Student: The target is a 5'(3')-deoxyribonucleotidase from Pseudomonadota.

Target sequence: MLTVFIDMDDVLCDYSSKIKVHKQKNPDNAFPQSVPGFFRSLEPMDGALAAVELLRKNTNVEVYILTAPSTKNPLSYTEKRLWVEDKFGYEMTHNLIICSHKGLLKGDILIDDHASGRGQEFFEGKLIQFGNEEYPNWEAVLMSLPI

Starting minibinder sequence: SERAREREEMRILRDMLEAAERFMRENAAIIASGKFGSRETAAARSTLRVATMMAARLRRSLRERARRQ

A model of the two together, with the target as the first chain:
């Protein structure tokens, strides 16, 4: 059984593009991610929905979504839960982990666009850093997985 | 037994291949139809790209395992 943790922001959903759009429209708002509806309305990253659904077809792989909340936005907890249901269905919500510290989780692989800042540096499995030169997109990530 | 485990692993790979091929067909149809907006078409191209790559990998894995049988 291979246990895979997948980050949300800038891995499954396009957080950075929406932040950029909001800051261009309202440069005085330092925290656009605190606007109600921000997290639920995020667009999927290219290839992310297919990647997760294909991984979930492999019964030797256990897929979890592991994401930090925006603690200044209490709606981020609920909206991340709703986004997972909207995109992957109700059953996937059983595998959603909202936690500010990625290093508390035990598993084989963490797919995350950051190597630190939320405890990623303490994760004892393999870190796949999404969006770098080695793993620029979901195609590259999937090709690297032992599946 | 090792034979039973190998059959189960090949079944898993075939199930994944079937899903990848379905994604390919559905998204190729979206693109070919010309009936969708630019965002939906771009998303379909992205899905098609991922599914095509995975199908090719899965077909290679199935062929390699079949040669060991």
């Amino acid at each position: 059984m291979l246990t895979v943790f997948i980050d949300m922001d800038d891995v499954l959903c396009d957080y950075s593009s929406k932040i950029k759009v909001h800051k261009q429209k309202n440069p005085d708002n330092a925290f656009p991610q605190s606007v109600p509806g921000f997290f639920r309305s995020l667009e999927p990253m290219d290839g992310a929905l297919a990647a997760v659904e294909l991984l979930r077809k492999n019964t030797n792989v256990e897929v979890y979504i592991l994401t930090a909340p925006s603690t200044k936005n209490p709606l981020s907890y609920t909206e991340k839960r709703l986004w997972v249901e909207d995109k992957f269905g109700y059953e996937m919500t059983h595998n959603l982990i909202i936690c500010s510290h990625k290093g508390l989780l035990k598993g084989d692989i963490l797919i995350d666009d950051h190597a630190s800042g939320r405890g990623q540096e303490f994760f004892e499995g393999k870190l796949i850093q999404f969006g770098n030169e080695e793993y620029p997109n979901w195609e590259a990530v999937l090709m690297s997985l032992p599946i | 037994s090792e034979r039973a485990r190998e059959r189960e692993e090949m079944r898993i790979l075939r199930d994944m291949l079937e899903a990848a091929e379905r994604f390919m067909r559905e998204n190729a149809a979206i693109i070919a139809s010309g009936k969708f907006g630019s965002r939906e078409t771009a998303a379909a191209r992205s899905t098609l790209r991922v599914a095509t790559m995975m199908a090719a990998r899965l077909r290679r894995s199935l062929r390699e395992r079949a040669r060991r049988q």

However believable they seem, all the structures and binding effects here are computed rather than measured.

Suppose the binder carries isoleucine 12 to histidine and valine 50 to tyrosine. Does it become a poorer binder?

Tutor: Yes, a far poorer one, by prediction. In the starting design, our template for comparison, Ile12 on the first helix rests against the target's Asn58, and Val50 on the second against its Gly47 and Glu139. The variant has no reliable placement. Tyrosine may be too large for valine's space, but either replacement could be responsible.

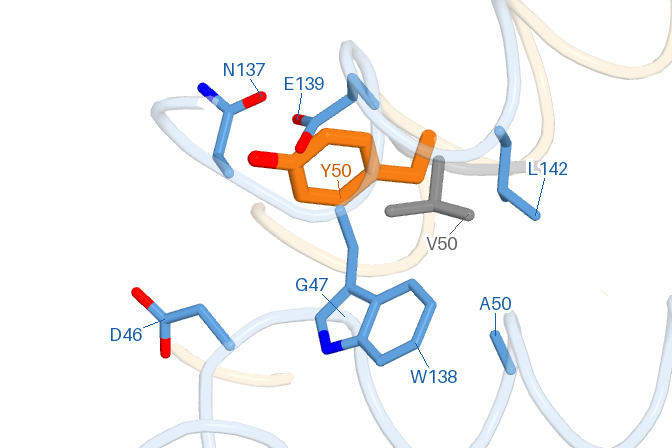
Valine 50 to tyrosine, overlaid on the template's pose near target Gly47 and Glu139, with the old side chain gray, the new one orange and target residues blue. Throughout, dashed lines are the polar contacts of just the one model drawn; the text counts only contacts that most of the models share.

Student: Which way do glutamate 8 to arginine and alanine 42 to arginine shift affinity?

Tutor: Upward; predicted affinity rises. The binder's Glu8 only grazes target Thr59, whereas Arg8 hydrogen-bonds to target Asn60, as binder Glu9 now does too. On the second helix, Ala42 has no lasting contact, while the long, positive Arg42 forms a salt bridge with target Asp46. Either may supply the gain, and both enter the template.

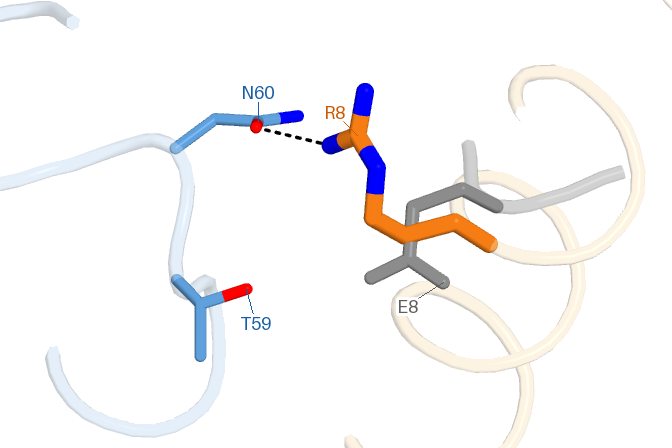
Glutamate 8 to arginine, beside target Thr59 and Asn60.

Student: Is methionine 16 to histidine, with arginine 42 to phenylalanine, an upgrade?

Tutor: No, a large predicted downgrade, with no dependable pose. The binder's Met16 lies against target Lys57 and Asn58, where a stiffer, more polar histidine may fit badly. Phenylalanine, being uncharged, cannot keep the salt bridge to target Asp46.

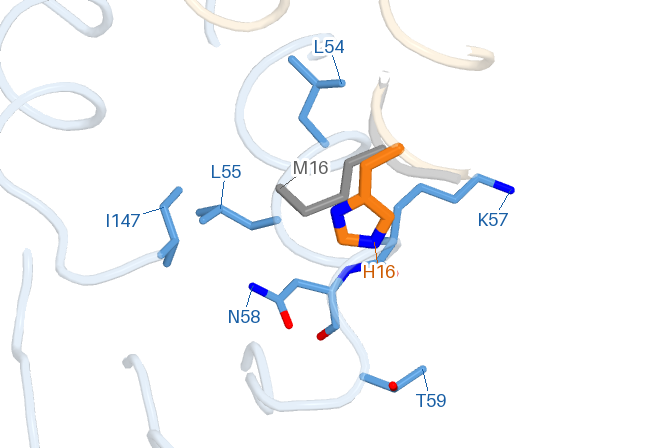
Methionine 16 to histidine, overlaid on the template's pose near target Lys57 and Asn58.

Student: Choose a label for arginine 42 to aspartate, methionine 53 to histidine and methionine 54 to tryptophan together: beneficial, detrimental or neutral.

Tutor: Strongly detrimental in the prediction, and the placement becomes uncertain. The binder's Met53 covers target Glu139, Leu142 and Met143, while its Met54 meets target Leu54 and Leu142. Rigid rings may suit this largely greasy patch less than flexible methionines do, and aspartate could repel target Asp46.

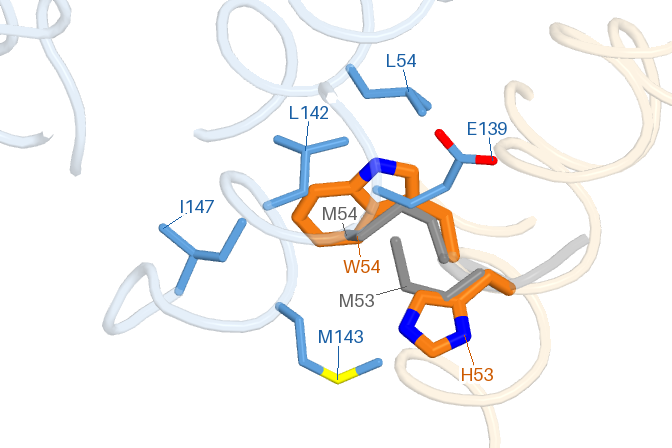
Methionine 54 to tryptophan and methionine 53 to histidine, overlaid on the template's pose near target Leu54, Leu142 and Met143.

Student: With serine 46 to glycine, would the binder be poorer?

Tutor: No, it is expected to be about as good. The binder's Ser46 leans on target Asp46, while glycine only brushes that residue and Gly47. Binder Val50 gains contact with target Gly47, perhaps compensating. The template keeps serine.

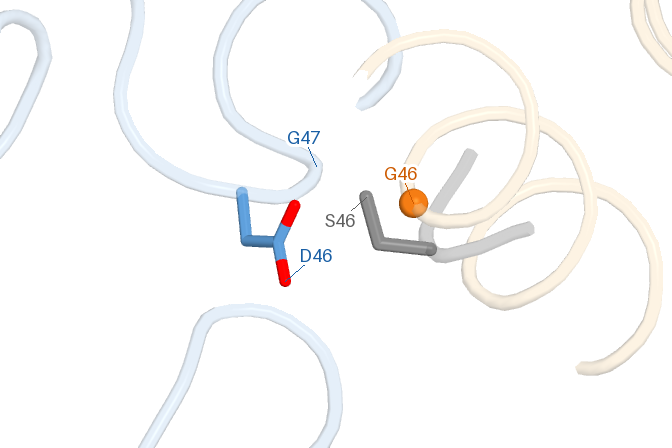
Serine 46 to glycine, beside target Asp46 and Gly47.

Student: Predict how arginine 49 to histidine shifts affinity.

Tutor: Downward; computed affinity drops sharply. The binder's Arg49 both lies against target Glu139 and forms a salt bridge with it. Histidine, shorter and mostly neutral, still touches the glutamate but loses the bridge, which suggests that charge pairing matters here. Binder Phe23 also loses contact with target Leu54.

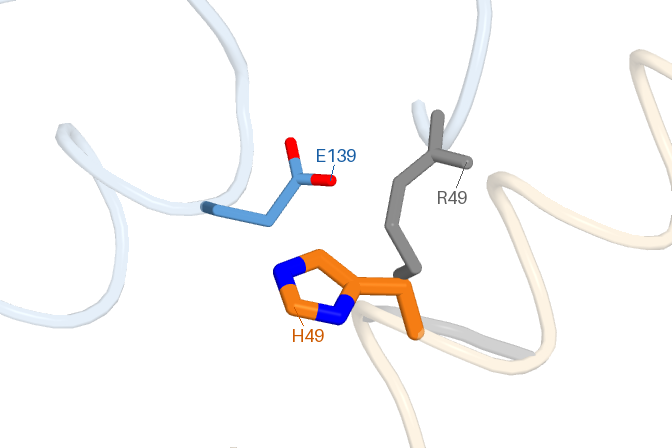
Arginine 49 to histidine, beside target Glu139.

Student: Is it an upgrade to combine arginine 8 to methionine, arginine 49 to methionine and methionine 54 to arginine?

Tutor: No, a steep modelled downgrade, without a trustworthy pose. Methionines cannot reproduce the arginines' hydrogen bond to target Asn60 or salt bridge to target Glu139. The new arginine would also bring charge against target Leu54 and Leu142. Any of these could hurt.

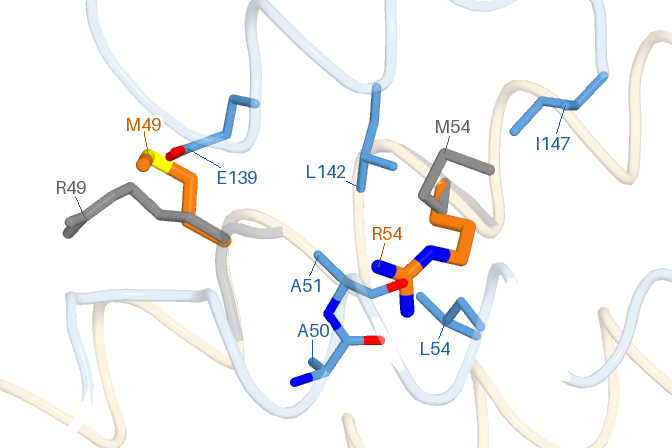
Methionine 54 to arginine and arginine 49 to methionine, overlaid on the template's pose near target Leu54, Glu139 and Leu142.

Student: Is serine 46 to leucine beneficial, detrimental or neutral?

Tutor: Detrimental, and heavily so in the prediction. The binder's serine sits against target Asp46, and with leucine no convincing complex emerges. Since glycine is tolerated, the likely problem is too little room for a bulky side chain beside this target loop.

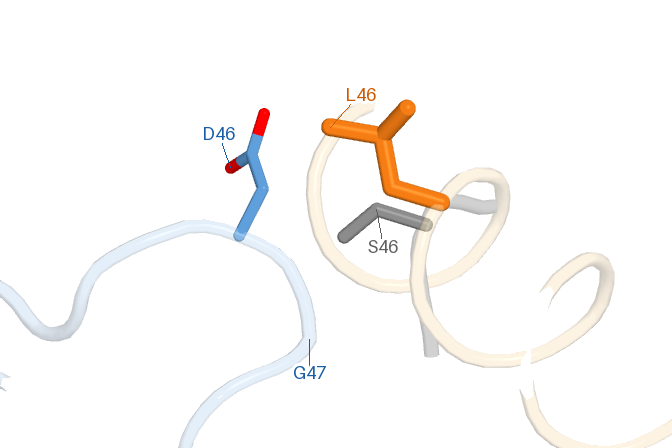
Serine 46 to leucine, overlaid on the template's pose near target Asp46 and Gly47.

Student: Suppose arginine 42 to phenylalanine is the only replacement. Is the binder poorer?

Tutor: Yes, it is predicted to be much poorer, with no settled pose. Target Asp46 loses its salt-bridge partner and would face a large nonpolar ring, probably a poor match. This replacement alone could account for the earlier result with histidine at binder position 16, so that histidine's own effect is unknown.

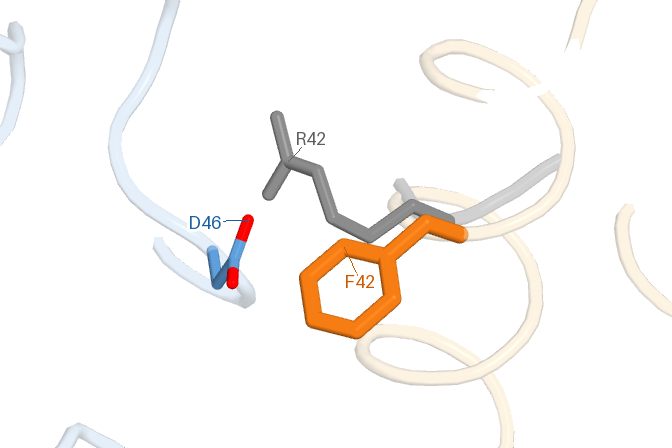
Arginine 42 to phenylalanine, overlaid on the template's pose near target Asp46.

Student: Where does affinity go with phenylalanine 23 to aspartate and methionine 54 to serine?

Tutor: Downward; a large drop is expected, and the pose is unreliable. The binder's Phe23 covers target Ala50, Glu53 and Leu54, and its Met54 meets target Leu54 and Leu142. Small polar replacements probably strip away hydrophobic packing from both helices, and aspartate may also repel target Glu53.

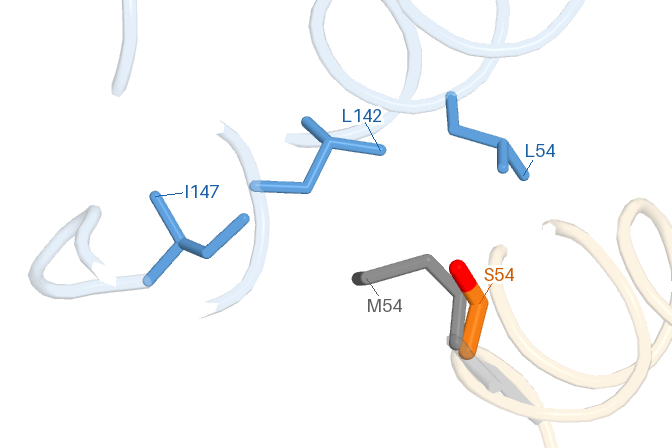
Methionine 54 to serine, overlaid on the template's pose near target Leu54, Leu142 and Ile147.

Student: Is phenylalanine 23 to valine, with arginine 39 to tyrosine, an upgrade?

Tutor: No, more of a predicted sidegrade, in a different pose. Of phenylalanine's partners, valine keeps only target Glu53. The binder's Arg39 forms a salt bridge with target Glu43, whereas Tyr39 lies against target Arg40 and Asp86 and hydrogen-bonds to both. New contacts may offset lost ones, and the template stays.

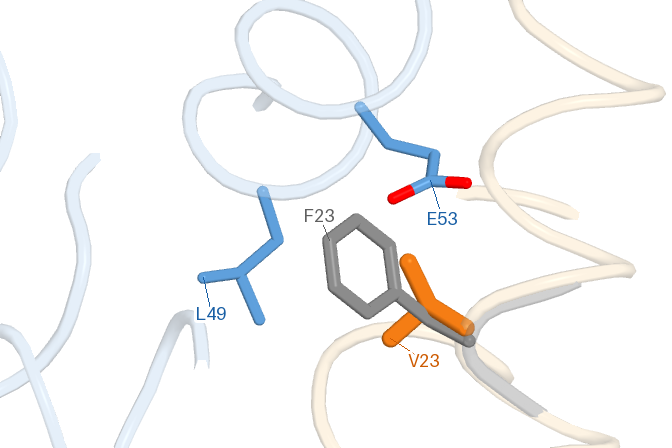
Phenylalanine 23 to valine near target Leu49 and Glu53, with the template overlaid on the new pose.

Student: Which label fits phenylalanine 23 to isoleucine: beneficial, detrimental or neutral?

Tutor: Beneficial, by prediction. Isoleucine touches the same target residues, Ala50, Glu53 and Leu54, so those contacts alone don't explain the gain. Binder Arg22 acquires a salt bridge with target Glu53, while binder Arg39 loses its packing against target Glu43. Perhaps the smaller hydrophobic side chain lets the first helix settle better. Ile23 joins the template.

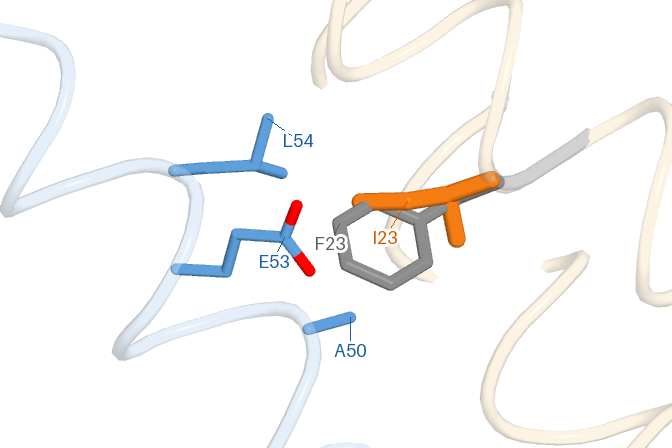
Phenylalanine 23 to isoleucine, beside target Ala50, Glu53 and Leu54.

Student: Would isoleucine 23 to arginine, plus arginine 49 to asparagine, make a poorer binder?

Tutor: Yes, a far poorer one as modelled, with no clear placement. Arginine would put a charge where isoleucine meets the target's nonpolar Ala50 and Leu54. Neutral asparagine cannot keep the salt bridge to target Glu139, so both replacements are suspects.

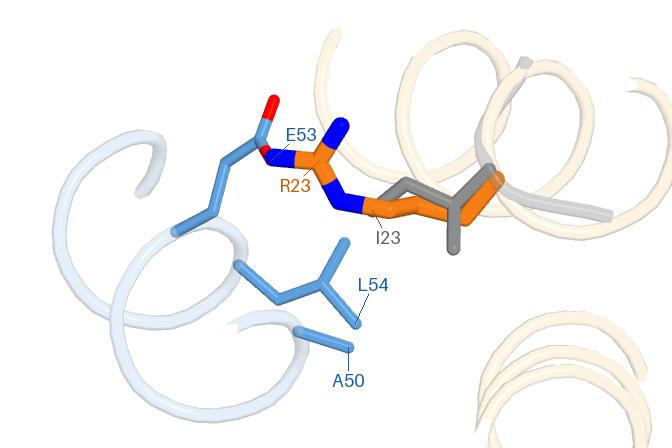
Isoleucine 23 to arginine, overlaid on the template's pose near target Ala50, Glu53 and Leu54.

Student: Predict the shift in affinity for arginine 49 to leucine with arginine 57 to leucine.

Tutor: Downward; predicted affinity falls a long way, and the pose is doubtful. The binder's Arg57 rests on target Ile147 and hydrogen-bonds to the backbone of target Leu142, Met143, Leu145 and Ile147, around the end of a helix. A leucine side chain cannot donate such bonds. The bridge to target Glu139 goes too, so the blame cannot be divided.

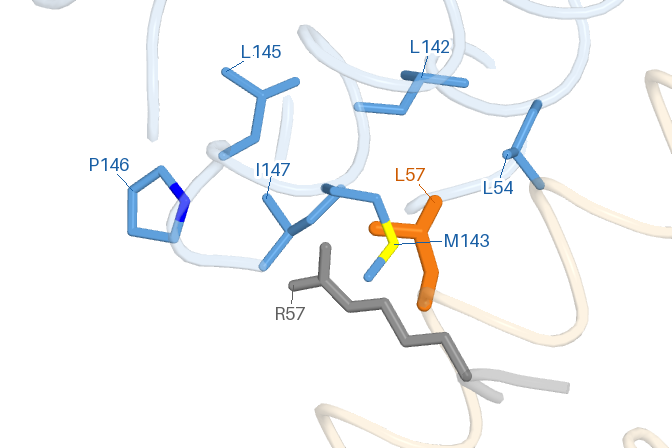
Arginine 57 to leucine, near target Leu142, Met143, Leu145 and Ile147.

Student: Are glutamate 9 to serine, methionine 16 to alanine and valine 50 to serine together an upgrade?

Tutor: No, a major computed downgrade, and the binder sits differently. Its residue 9 trades a hydrogen bond to target Asn60 for contact with target Met143. Residue 16 leaves target Lys57 and Asn58, residue 50 leaves target Glu139, and both merely skim other spots. The shorter side chains probably offer too little surface to hold the original arrangement.

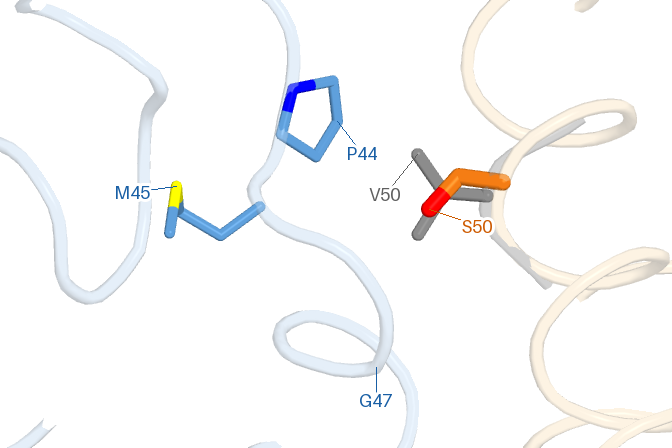
Valine 50 to serine near target Pro44, Met45 and Gly47, with the template overlaid on the new pose.

Student: Label alanine 19 to leucine, alanine 43 to glutamine and threonine 47 to aspartate together: beneficial, detrimental or neutral?

Tutor: Beneficial, according to the prediction. The binder's Ala19 reaches only target Lys57, while Leu19 also covers target Glu53 and Leu54. Binder Gln43 meets target Pro44, where alanine has no steady partner. Binder Thr47 hardly reaches target Ala50, but Asp47 rests on it and hydrogen-bonds to its backbone.

Binder Ser46 also gains a hydrogen bond to the backbone of target Gly47, and binder Val50 gains contact with target Gly47 and Ala50. Target Glu53 loses its bridge to binder Arg22 and its contact with binder Ile23. No single replacement can take the credit, and all three enter the template.

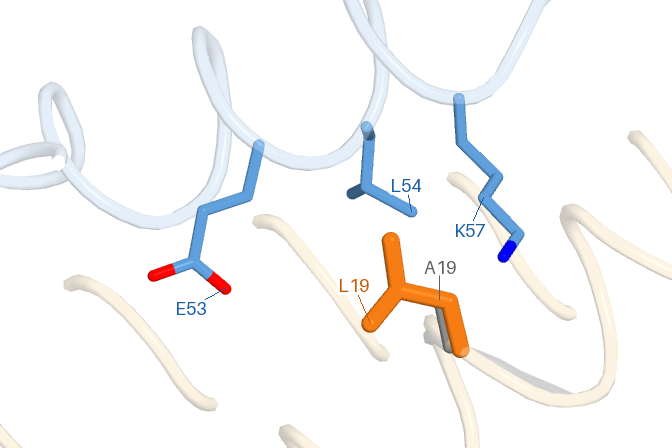
Alanine 19 to leucine, beside target Glu53, Leu54 and Lys57.

Student: Suppose serine 46 to alanine is present. Is this a poorer binder?

Tutor: No, about as good, by prediction. Alanine still touches target Asp46 but lacks the hydroxyl to bond with the backbone of target Gly47, and binder Arg49 loses its packing against target Glu139. Small size seems to matter more here than that hydrogen bond. Serine stays.

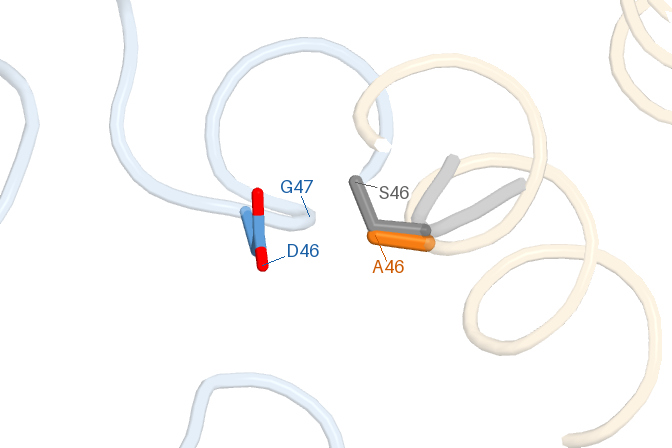
Serine 46 to alanine, beside target Asp46 and Gly47.

Student: In which direction does methionine 16 to leucine move affinity?

Tutor: Neither; expected affinity is about unchanged. Leucine, similarly sized and nonpolar, keeps the contacts with target Lys57 and Asn58, which probably explains the tolerance. Binder Ile23 regains contact with target Glu53, while binder Arg49 loses its packing against target Glu139. The template keeps methionine.

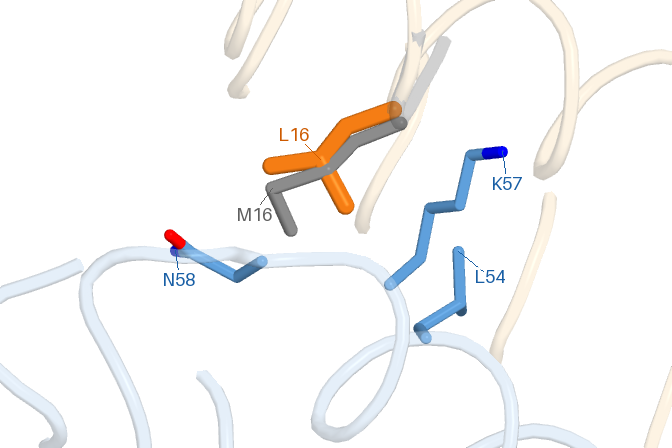
Methionine 16 to leucine, beside target Leu54, Lys57 and Asn58.

Student: Which design is best overall?

Tutor: The template carrying Arg8, Leu19, Ile23, Arg42, Gln43 and Asp47. It is predicted to be far better than the start, with a confidently modelled interface.

Final sequence: SERARERREMRILRDMLELAERIMRENAAIIASGKFGSRETRQARSDLRVATMMAARLRRSLRERARRQ

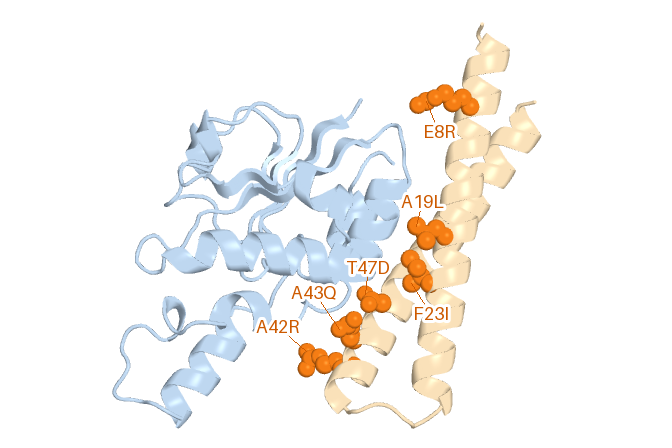
The whole final complex, with the target pale blue, the binder pale orange and side chains that differ from the start as orange spheres.

Student: What does this target want from a binder?

Tutor: The predictions favor a center of medium-sized nonpolar side chains. On the binder's first helix, methionine or leucine at 16, Leu19 and Ile23 line the target from Ala50 to Asn58. On the second, Val50, Met53 and Met54 cover the area around target Gly47, Leu54 and Leu142.

Around that center they favor binder arginines: Arg42 and Arg49 for target Asp46 and Glu139, and Arg57 for the backbone near target Ile147. Single replacements support the first two. Support for binder Arg57, Arg8, Leu19, Gln43, Asp47 and the second helix's nonpolar trio comes only from combined replacements.

They also favor keeping binder position 46 small, as serine, alanine or glycine. They weigh against bulk there, against losing the salt bridges to target Asp46 and Glu139 and, less certainly, against putting charges, small polar groups or large rings into the nonpolar center.